A valine at the very end of the target chain marks one edge of this site, a mostly helical surface with hydrophobic side chains beside a pair of aspartates. The target is a protein-tyrosine-phosphatase-like N-terminal domain-containing protein from Raineyella, possibly just one domain of it, and the binder is a 125-residue nanobody. Every structure and binding outcome here is computed, and none is measured.

Target sequence: MDAERDRLISQIVRELTPGYRGVFDPDQIATVVNDAWDLLEHHSTINSYLPNLVTRRAREQLAALTAV

Starting nanobody: DVQLVESGGGLVNPGGSLRLSCAASGRRTSFLATGWFRQAPGKEREFVVAIFLNGKTRDAVSLEGRFTISRDNAKNTVYLQINSLRPEDTAVYYCASALLVPPDLRFLPESADYWGQGTLVTVSS

Here is the predicted structure of the unmutated complex.
């Protein structure tokens, strides 16, 4: 079980949620964060950087969704 | 462990309508983008329509609104409604989903992370 991933994703979602109140609900933000994690995990060999990379990618994806 | 399964294809008369379904199951059933592509014999796979996580949709301009996408989150299913069917709509229709919003919001085949196996739509001539 990857309980540390779950804790880190929850933290990232909590950090991102206030900036998107009224635009995305927490479940939508969690979808974006989990997808970013899945993709970046395959491209990274250094897991200590992964939460920061995931957060940045999730912000980019949420911004792109707003532009749709 | 992510599966997309299309259904609803078949033989239809010109001018008819058809509704295709794409059911998602497995580890993830919600995606940043889900869409439909089609591939006619001897041609490249082409974009038809997509729906994004926020509910907005984008369709191929050349199809002039005959193809409408919708989503039922409770059933983890995305639908393609095809109206005013023409013989040139004959193709295998594929459901696809993406983990990233495509650049410039163009949902190209190479942008898709998951694909269904396809469902055949044949419009009699």
């Amino acid at each position: 079980m990857d309980a540390e991933r779950d804790r880190l994703i929850s933290q990232i979602v909590r950090e991102l949620t206030p900036g998107y109140r009224g635009v995305f609900d927490p479940d939508q933000i969690a979808t974006v964060v989990n997808d970013a994690w899945d993709l970046l995990e395959h491209h990274s060999t250094i897991n200590s950087y992964l939460p920061n990379l995931v957060t940045r990618r999730a912000r980019e994806q949420l911004a792109a969704l707003t532009a749709v | 462990d992510v599966q997309l399964v299309e259904s609803g294809g078949g033989l239809v008369n010109p001018g008819g309508s058809l509704r295709l379904s794409c059911a998602a199951s497995g580890r993830r059933t919600s995606f940043l983008a889900t869409g439909w592509f089609r591939q006619a014999p001897g041609k490249e796979r082409e974009f038809v329509v997509a729906i994004f996580l926020n509910g907005k949709t984008r369709d191929a301009v050349s199809l002039e609104g005959r193809f409408t996408i919708s989503r039922d989150n409770a059933k983890n299913t995305v639908y393609l409604q095809i109206n005013s069917l023409r013989p040139e709509d004959t193709a295998v229709y594929y459901c696809a989903s993406a983990l990233l919003v495509p650049p410039d919001l163009r949902f190209l085949p190479e942008s898709a992370d998951y694909w269904g196996q396809g469902t055949l739509v044949t419009v009699s001539s």

Numbering runs sequentially along each chain, with no antibody scheme. At the start, the binder's CDR1 arginines R27 and R28 face the target's D35 and D38. CDR2 lies against target L65 and the terminal V68, while CDR3 reaches across target L39, R57, Q61 and A64. All edits are to the binder, and each mutant is built on and compared with the baseline, the best design so far.

Predicted affinity after S30->Y stands below that of the baseline. The CDR1 serine only grazes target T31 and D35, and the tyrosine mutant cannot be placed reliably. A large ring may not fit so close to the helix.

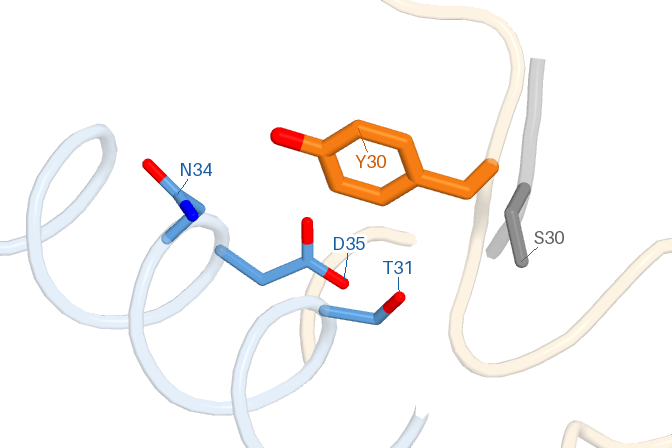
Binder edit S30->Y near target T31, N34 and D35, with the old side chain gray, the new one orange and the target's residues blue. These views use one predicted model apiece and draw its polar contacts as dashes; the text follows the consensus of the predictions, so the two can differ.

The mutant with R27->H and L100->Y comes out at about parity in predicted affinity, so the baseline stays. H27 only brushes target D38, where the arginine forms a salt bridge. Y100 rests against target L39, R57 and Q61 as the leucine does, while binder L99 loses its hold on L39. The edits may each be mild or may offset one another.

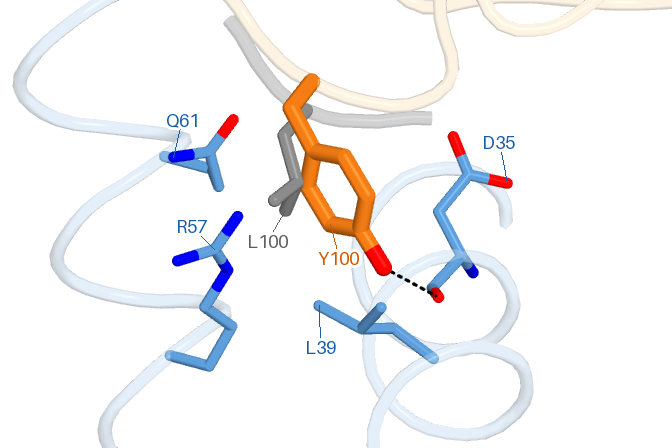
L100->Y beside target D35, L39, R57 and Q61.

The binder bearing R28->H and S111->D is predicted to engage the target about as tightly as the baseline, and is not kept. Histidine replaces the arginine's salt bridges to target D35 and D38 with hydrogen bonds, and gives up both the contact with N34 and an unfavorable approach to the target's R5. Position 111 makes no lasting contact either way. Hydrogen bonding at 28 may be enough to serve the acidic pair.

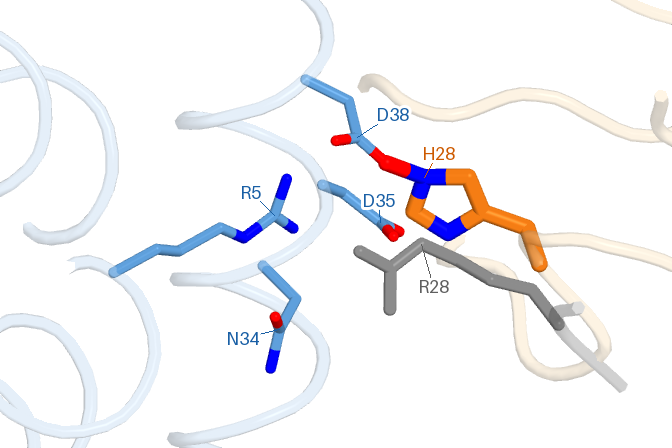
R28->H with target R5, N34, D35 and D38.

For F31->P, L32->F and L53->P together, predicted binding is down, and no dependable pose emerges. In the baseline, binder F31 hardly meets the target, but L32 sits against target V32, D35 and Q61, and L53 against Q28, T31 and L65. The prolines could distort their loops and the phenylalanine could crowd the helix, but the effects cannot be separated.

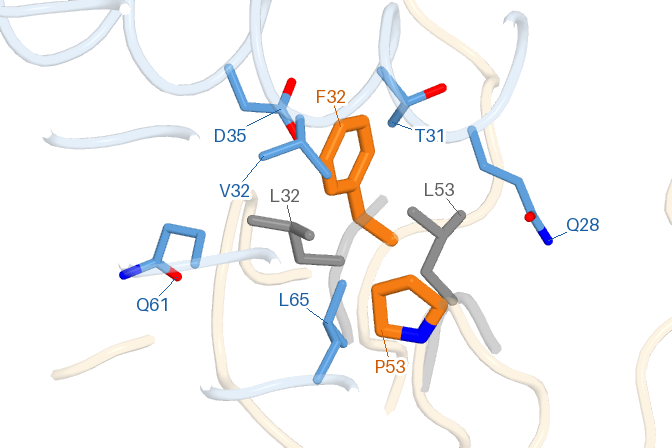
L32->F and L53->P laid onto the baseline's pose, among target Q28, T31, V32, D35, Q61 and L65.

With L53->K and L105->R, computed affinity falls below the baseline's. The binder's L53 covers target Q28, T31 and L65, and its L105 leans on target V68. The mutant's position is uncertain, plausibly because charged groups now face largely nonpolar surface.

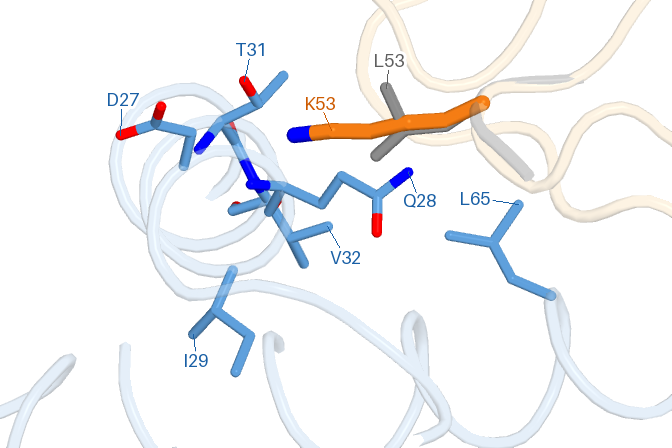
L53->K laid onto the baseline's pose, near target D27, Q28, I29, T31, V32 and L65.

Combining N54->D, L99->N and L105->H brings a predicted affinity loss, again without a trustworthy pose. Binder N54 hydrogen-bonds to the backbone of target L65, and aspartate lacks its donor group. The leucines that touch target D35, L39 and V68 both turn polar. Any of these changes could be responsible.

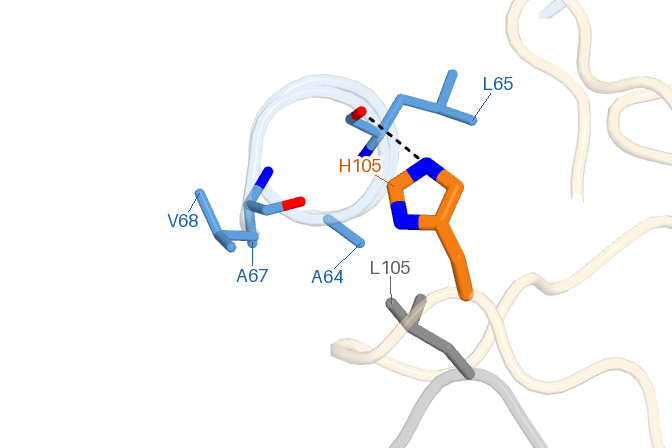
L105->H next to target A64, L65, A67 and V68.

The binder carrying L100->S is expected to hold the target more tightly, and becomes the baseline. The leucine lies against target L39, R57 and Q61, whereas the serine hydrogen-bonds to R57. Binder L32 also gains a backbone hydrogen bond to target D35. A small hydroxyl side chain probably suits the arginine better and may let the neighboring loops settle.

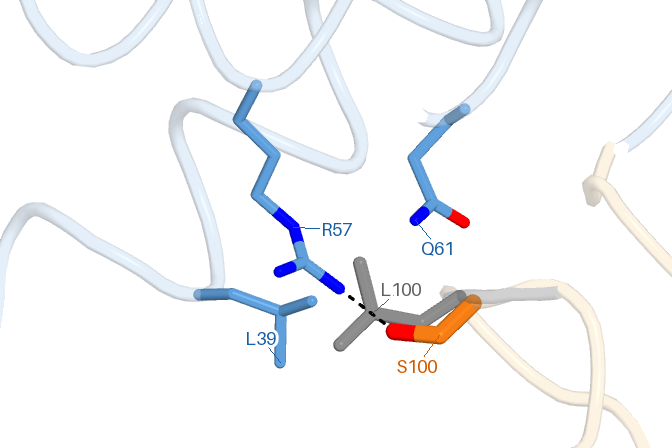
L100->S with target L39, R57 and Q61.

The prediction for F31->L, F52->L and L99->H is that binding is down. Binder L31 remains marginal, and L52 keeps the phenylalanine's contacts with target L65 and V68. H99 still touches target D35 and L39, adding hydrogen bonds to D35 and R57. However, binder R27 loses its salt bridge to D38, and R28 loosens from N34 and D35, which may outweigh the new bonds.

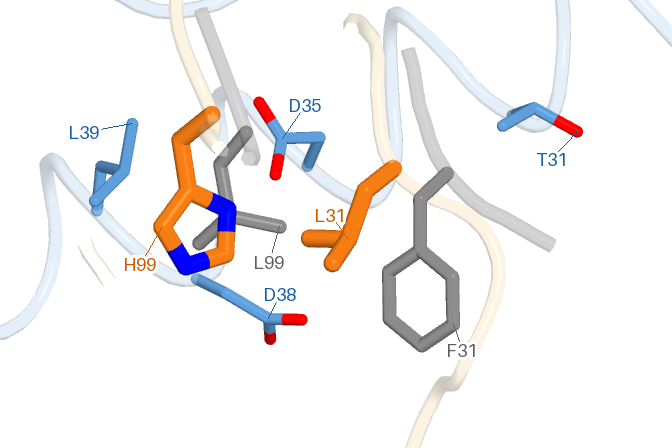
L99->H and F31->L near target T31, D35, D38 and L39.

After L105->M, modelled affinity sits below that of the baseline. Methionine meets target V68 as leucine does, and binder S30 gains contact with target T31, but binder F52 comes away from L65 and V68. The longer side chain may compete with F52 around the target's terminus.

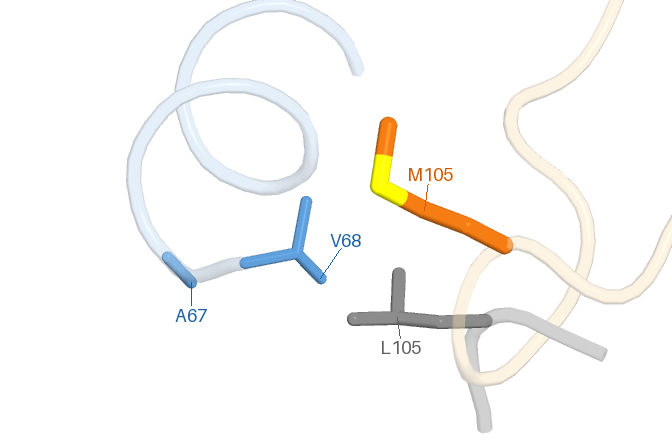
L105->M beside target A67 and V68.

The N54->T mutant shows a loss in predicted affinity. Threonine still touches target L65 but lacks the asparagine's hydrogen bond to its backbone. Binder L32 exchanges contact with L65 for T31, and binder F52 loses both L65 and V68. The cost may lie in this wider loosening of the hydrophobic contacts.

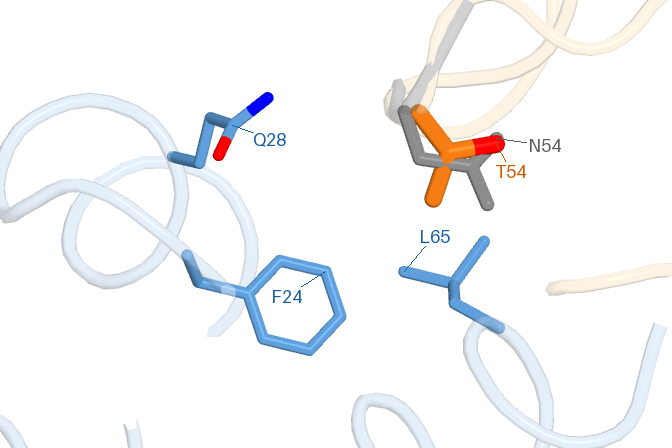
N54->T with target F24, Q28 and L65.

With K56->R and S100->V, the binder is predicted to engage less tightly than the baseline. R56 hydrogen-bonds to the backbone of target L65 and A67 instead of lying on V68. V100 touches target L39 but cannot hydrogen-bond to R57. Binder F52 and L105 also release V68, and L32 releases L65, so either edit could be at fault.

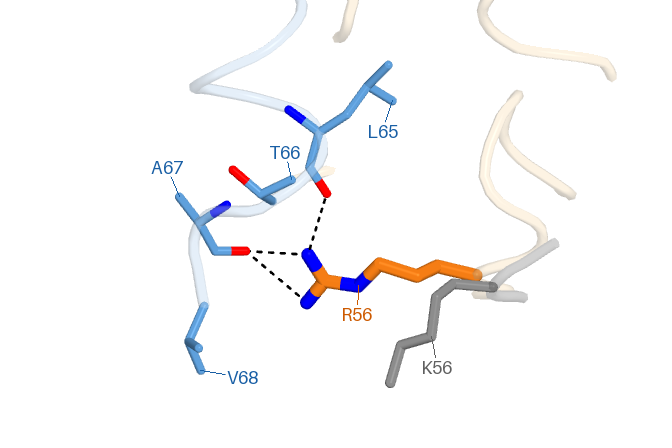
K56->R near target L65, T66, A67 and V68.

For V101->T, computed binding is down. Threonine keeps the valine's backbone hydrogen bond to target Q61 and its contacts with A64 and L65, and adds another hydrogen bond to Q61. Yet binder F52 loses L65 and V68. A hydroxyl seems a poor substitute for a methyl on this nonpolar patch.

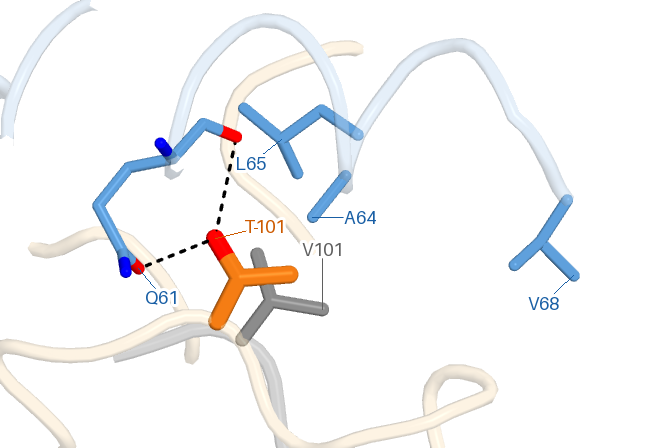
V101->T among target Q61, A64, L65 and V68.

Predicted affinity after V101->I stands above that of the baseline, and the edit is carried forward. The partners are unchanged: target Q61 through the binder's backbone, and A64 and L65 through the side chain. The extra carbon probably fills the hydrophobic space more fully, which also fits the threonine result.

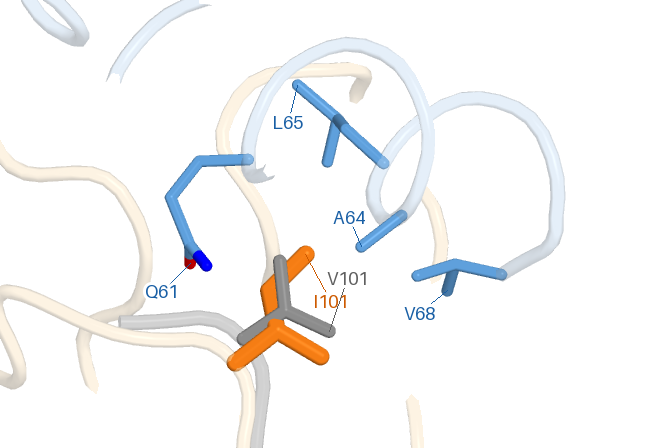
V101->I among target Q61, A64, L65 and V68.

Pairing R28->Y with F52->Y gives a large predicted affinity loss. Y28 hydrogen-bonds to target D38 but gives up the arginine's salt bridges and its contacts with N34 and D35. Y52 keeps target V68 and loses L65. The hydrogen bonds from binder L32 to target D35 and from binder S100 to target R57 also vanish, while binder R58 and L105 gain contacts with V68 and A67. The interface appears to shift, and neither tyrosine can be singled out.

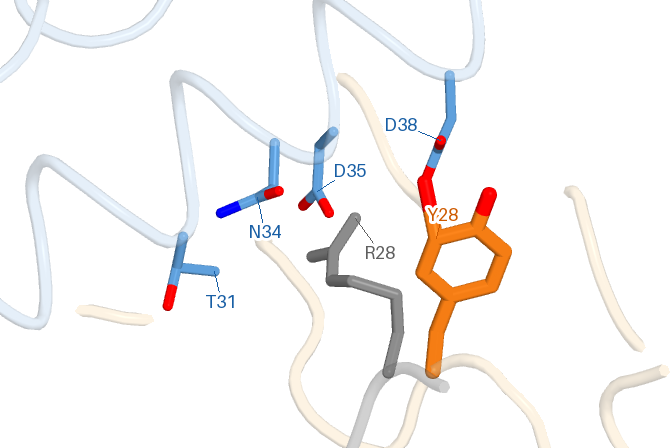
R28->Y facing target T31, N34, D35 and D38.

The binder bearing S30->G is expected to bind less tightly than the baseline. By now the serine hydrogen-bonds to target T31, whereas glycine merely skims T31 and D35. Losing that bond is the likely cost in this background.

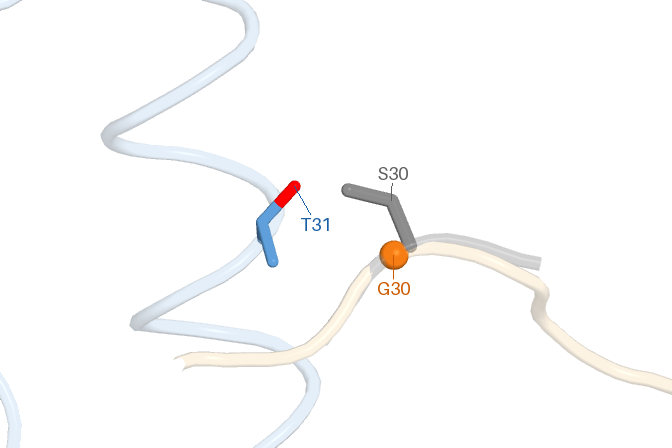
S30->G beside target T31.

For L105->G with D113->H, predicted binding is up, and both edits join the baseline. Glycine gives up most of the leucine's contact with target V68, and binder R58 now reaches that valine, while binder I101 loses target L65. Position 113 only grazes target L39 before and after. More room near V68, or less negative charge facing an acidic target, might help, but neither edit is tested alone.

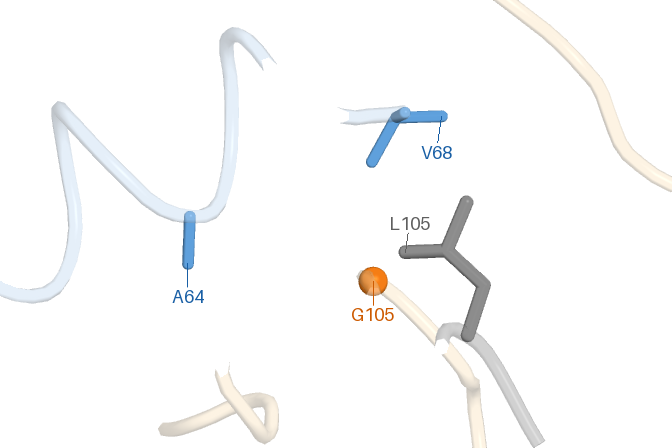
L105->G near target A64 and V68, with the old binder laid onto the new pose.

R27->A leaves modelled affinity below the baseline's. Alanine makes no lasting contact, removing the salt bridge to target D38 along with the like-charge approach to target R5. Binder L32 and I101 gain some packing, apparently too little to compensate. The earlier histidine mutant tolerates losing this bridge, though in a different background and with a second edit.

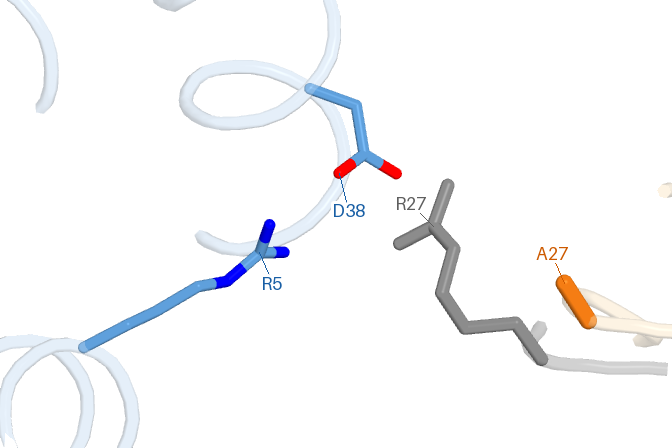
R27->A with target R5 and D38.

Together, S30->G, R106->S and L108->G give a predicted affinity gain and form the new baseline. G30 again forfeits the hydrogen bond to target T31, and positions 106 and 108 have no stable target contact before or after. CDR1 rearranges: binder T29 meets target N34 and binder L32 settles on V32 and D35, while R28 loses N34 and its salt bridge to D35. Since S30->G alone fares worse earlier, the CDR3 edits or the changed background probably matter, though the contacts do not show how.

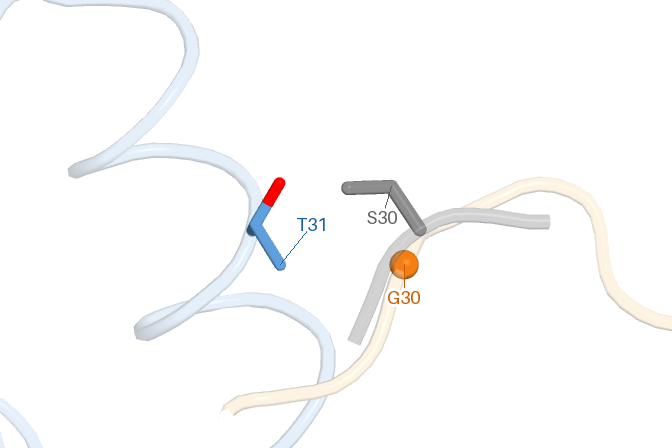
S30->G next to target T31.

With N54->V, the binder is predicted to engage about as tightly as the baseline, which stays. Valine trades the hydrogen bond to the backbone of target L65 for contact with target F24, and binder F52 loses L65. The new hydrophobic contact may repay the lost bond, something the earlier threonine does not achieve.

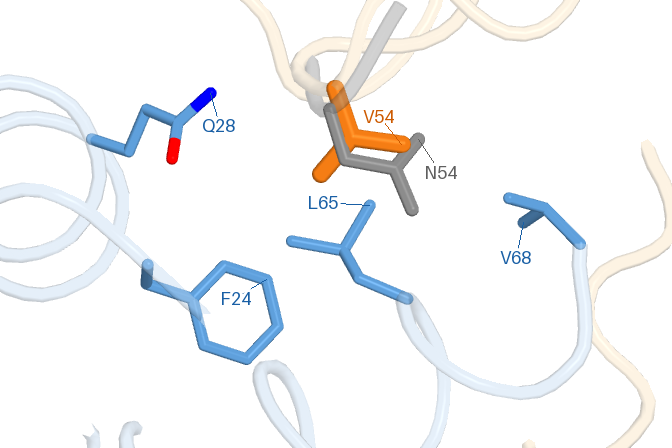
N54->V among target F24, Q28, L65 and V68.

The best design carries S30->G, L100->S, V101->I, L105->G, R106->S, L108->G and D113->H. Its predicted binding is far better than the starting nanobody's, and its modelled interface is confident.

Final nanobody: DVQLVESGGGLVNPGGSLRLSCAASGRRTGFLATGWFRQAPGKEREFVVAIFLNGKTRDAVSLEGRFTISRDNAKNTVYLQINSLRPEDTAVYYCASALSIPPDGSFGPESAHYWGQGTLVTVSS

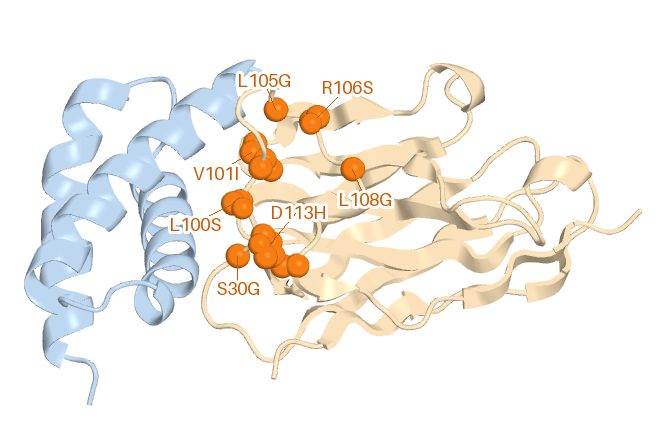
The whole final complex, with the target pale blue, the binder pale orange and side chains that differ from the start as orange spheres.

The predictions favor hydrophobic cover over the target's A64, L65 and V68. Binder position 101 does best as isoleucine, with its backbone bonded to target Q61. F52 lies across L65 and V68, helped by L53 at L65 and by K56 and R58 at V68, and mutants in which F52 leaves V68 are consistently predicted to be weaker. Position 54 can offer either asparagine's hydrogen bond to the L65 backbone or valine's contact with target F24.

On the polar side, the models favor arginine at binder 27 for target D35 and D38, a small hydrogen-bonding serine at 100 for target R57, and leucines at 32 and 99 against target V32 and L39 respectively. Small residues at binder 105, 106 and 108 and histidine at 113, which ends up against target L39, are supported only in combination.

The predictions argue against tyrosine at binder 30, alanine at 27, threonine at 54 or 101, methionine at 105, and paired tyrosines at 28 and 52. Combinations that put proline or charge at 53, or polar residues at 99, also fare poorly. A new hydrogen bond is seldom worth having here if it disturbs the packing around the target's L65 and V68.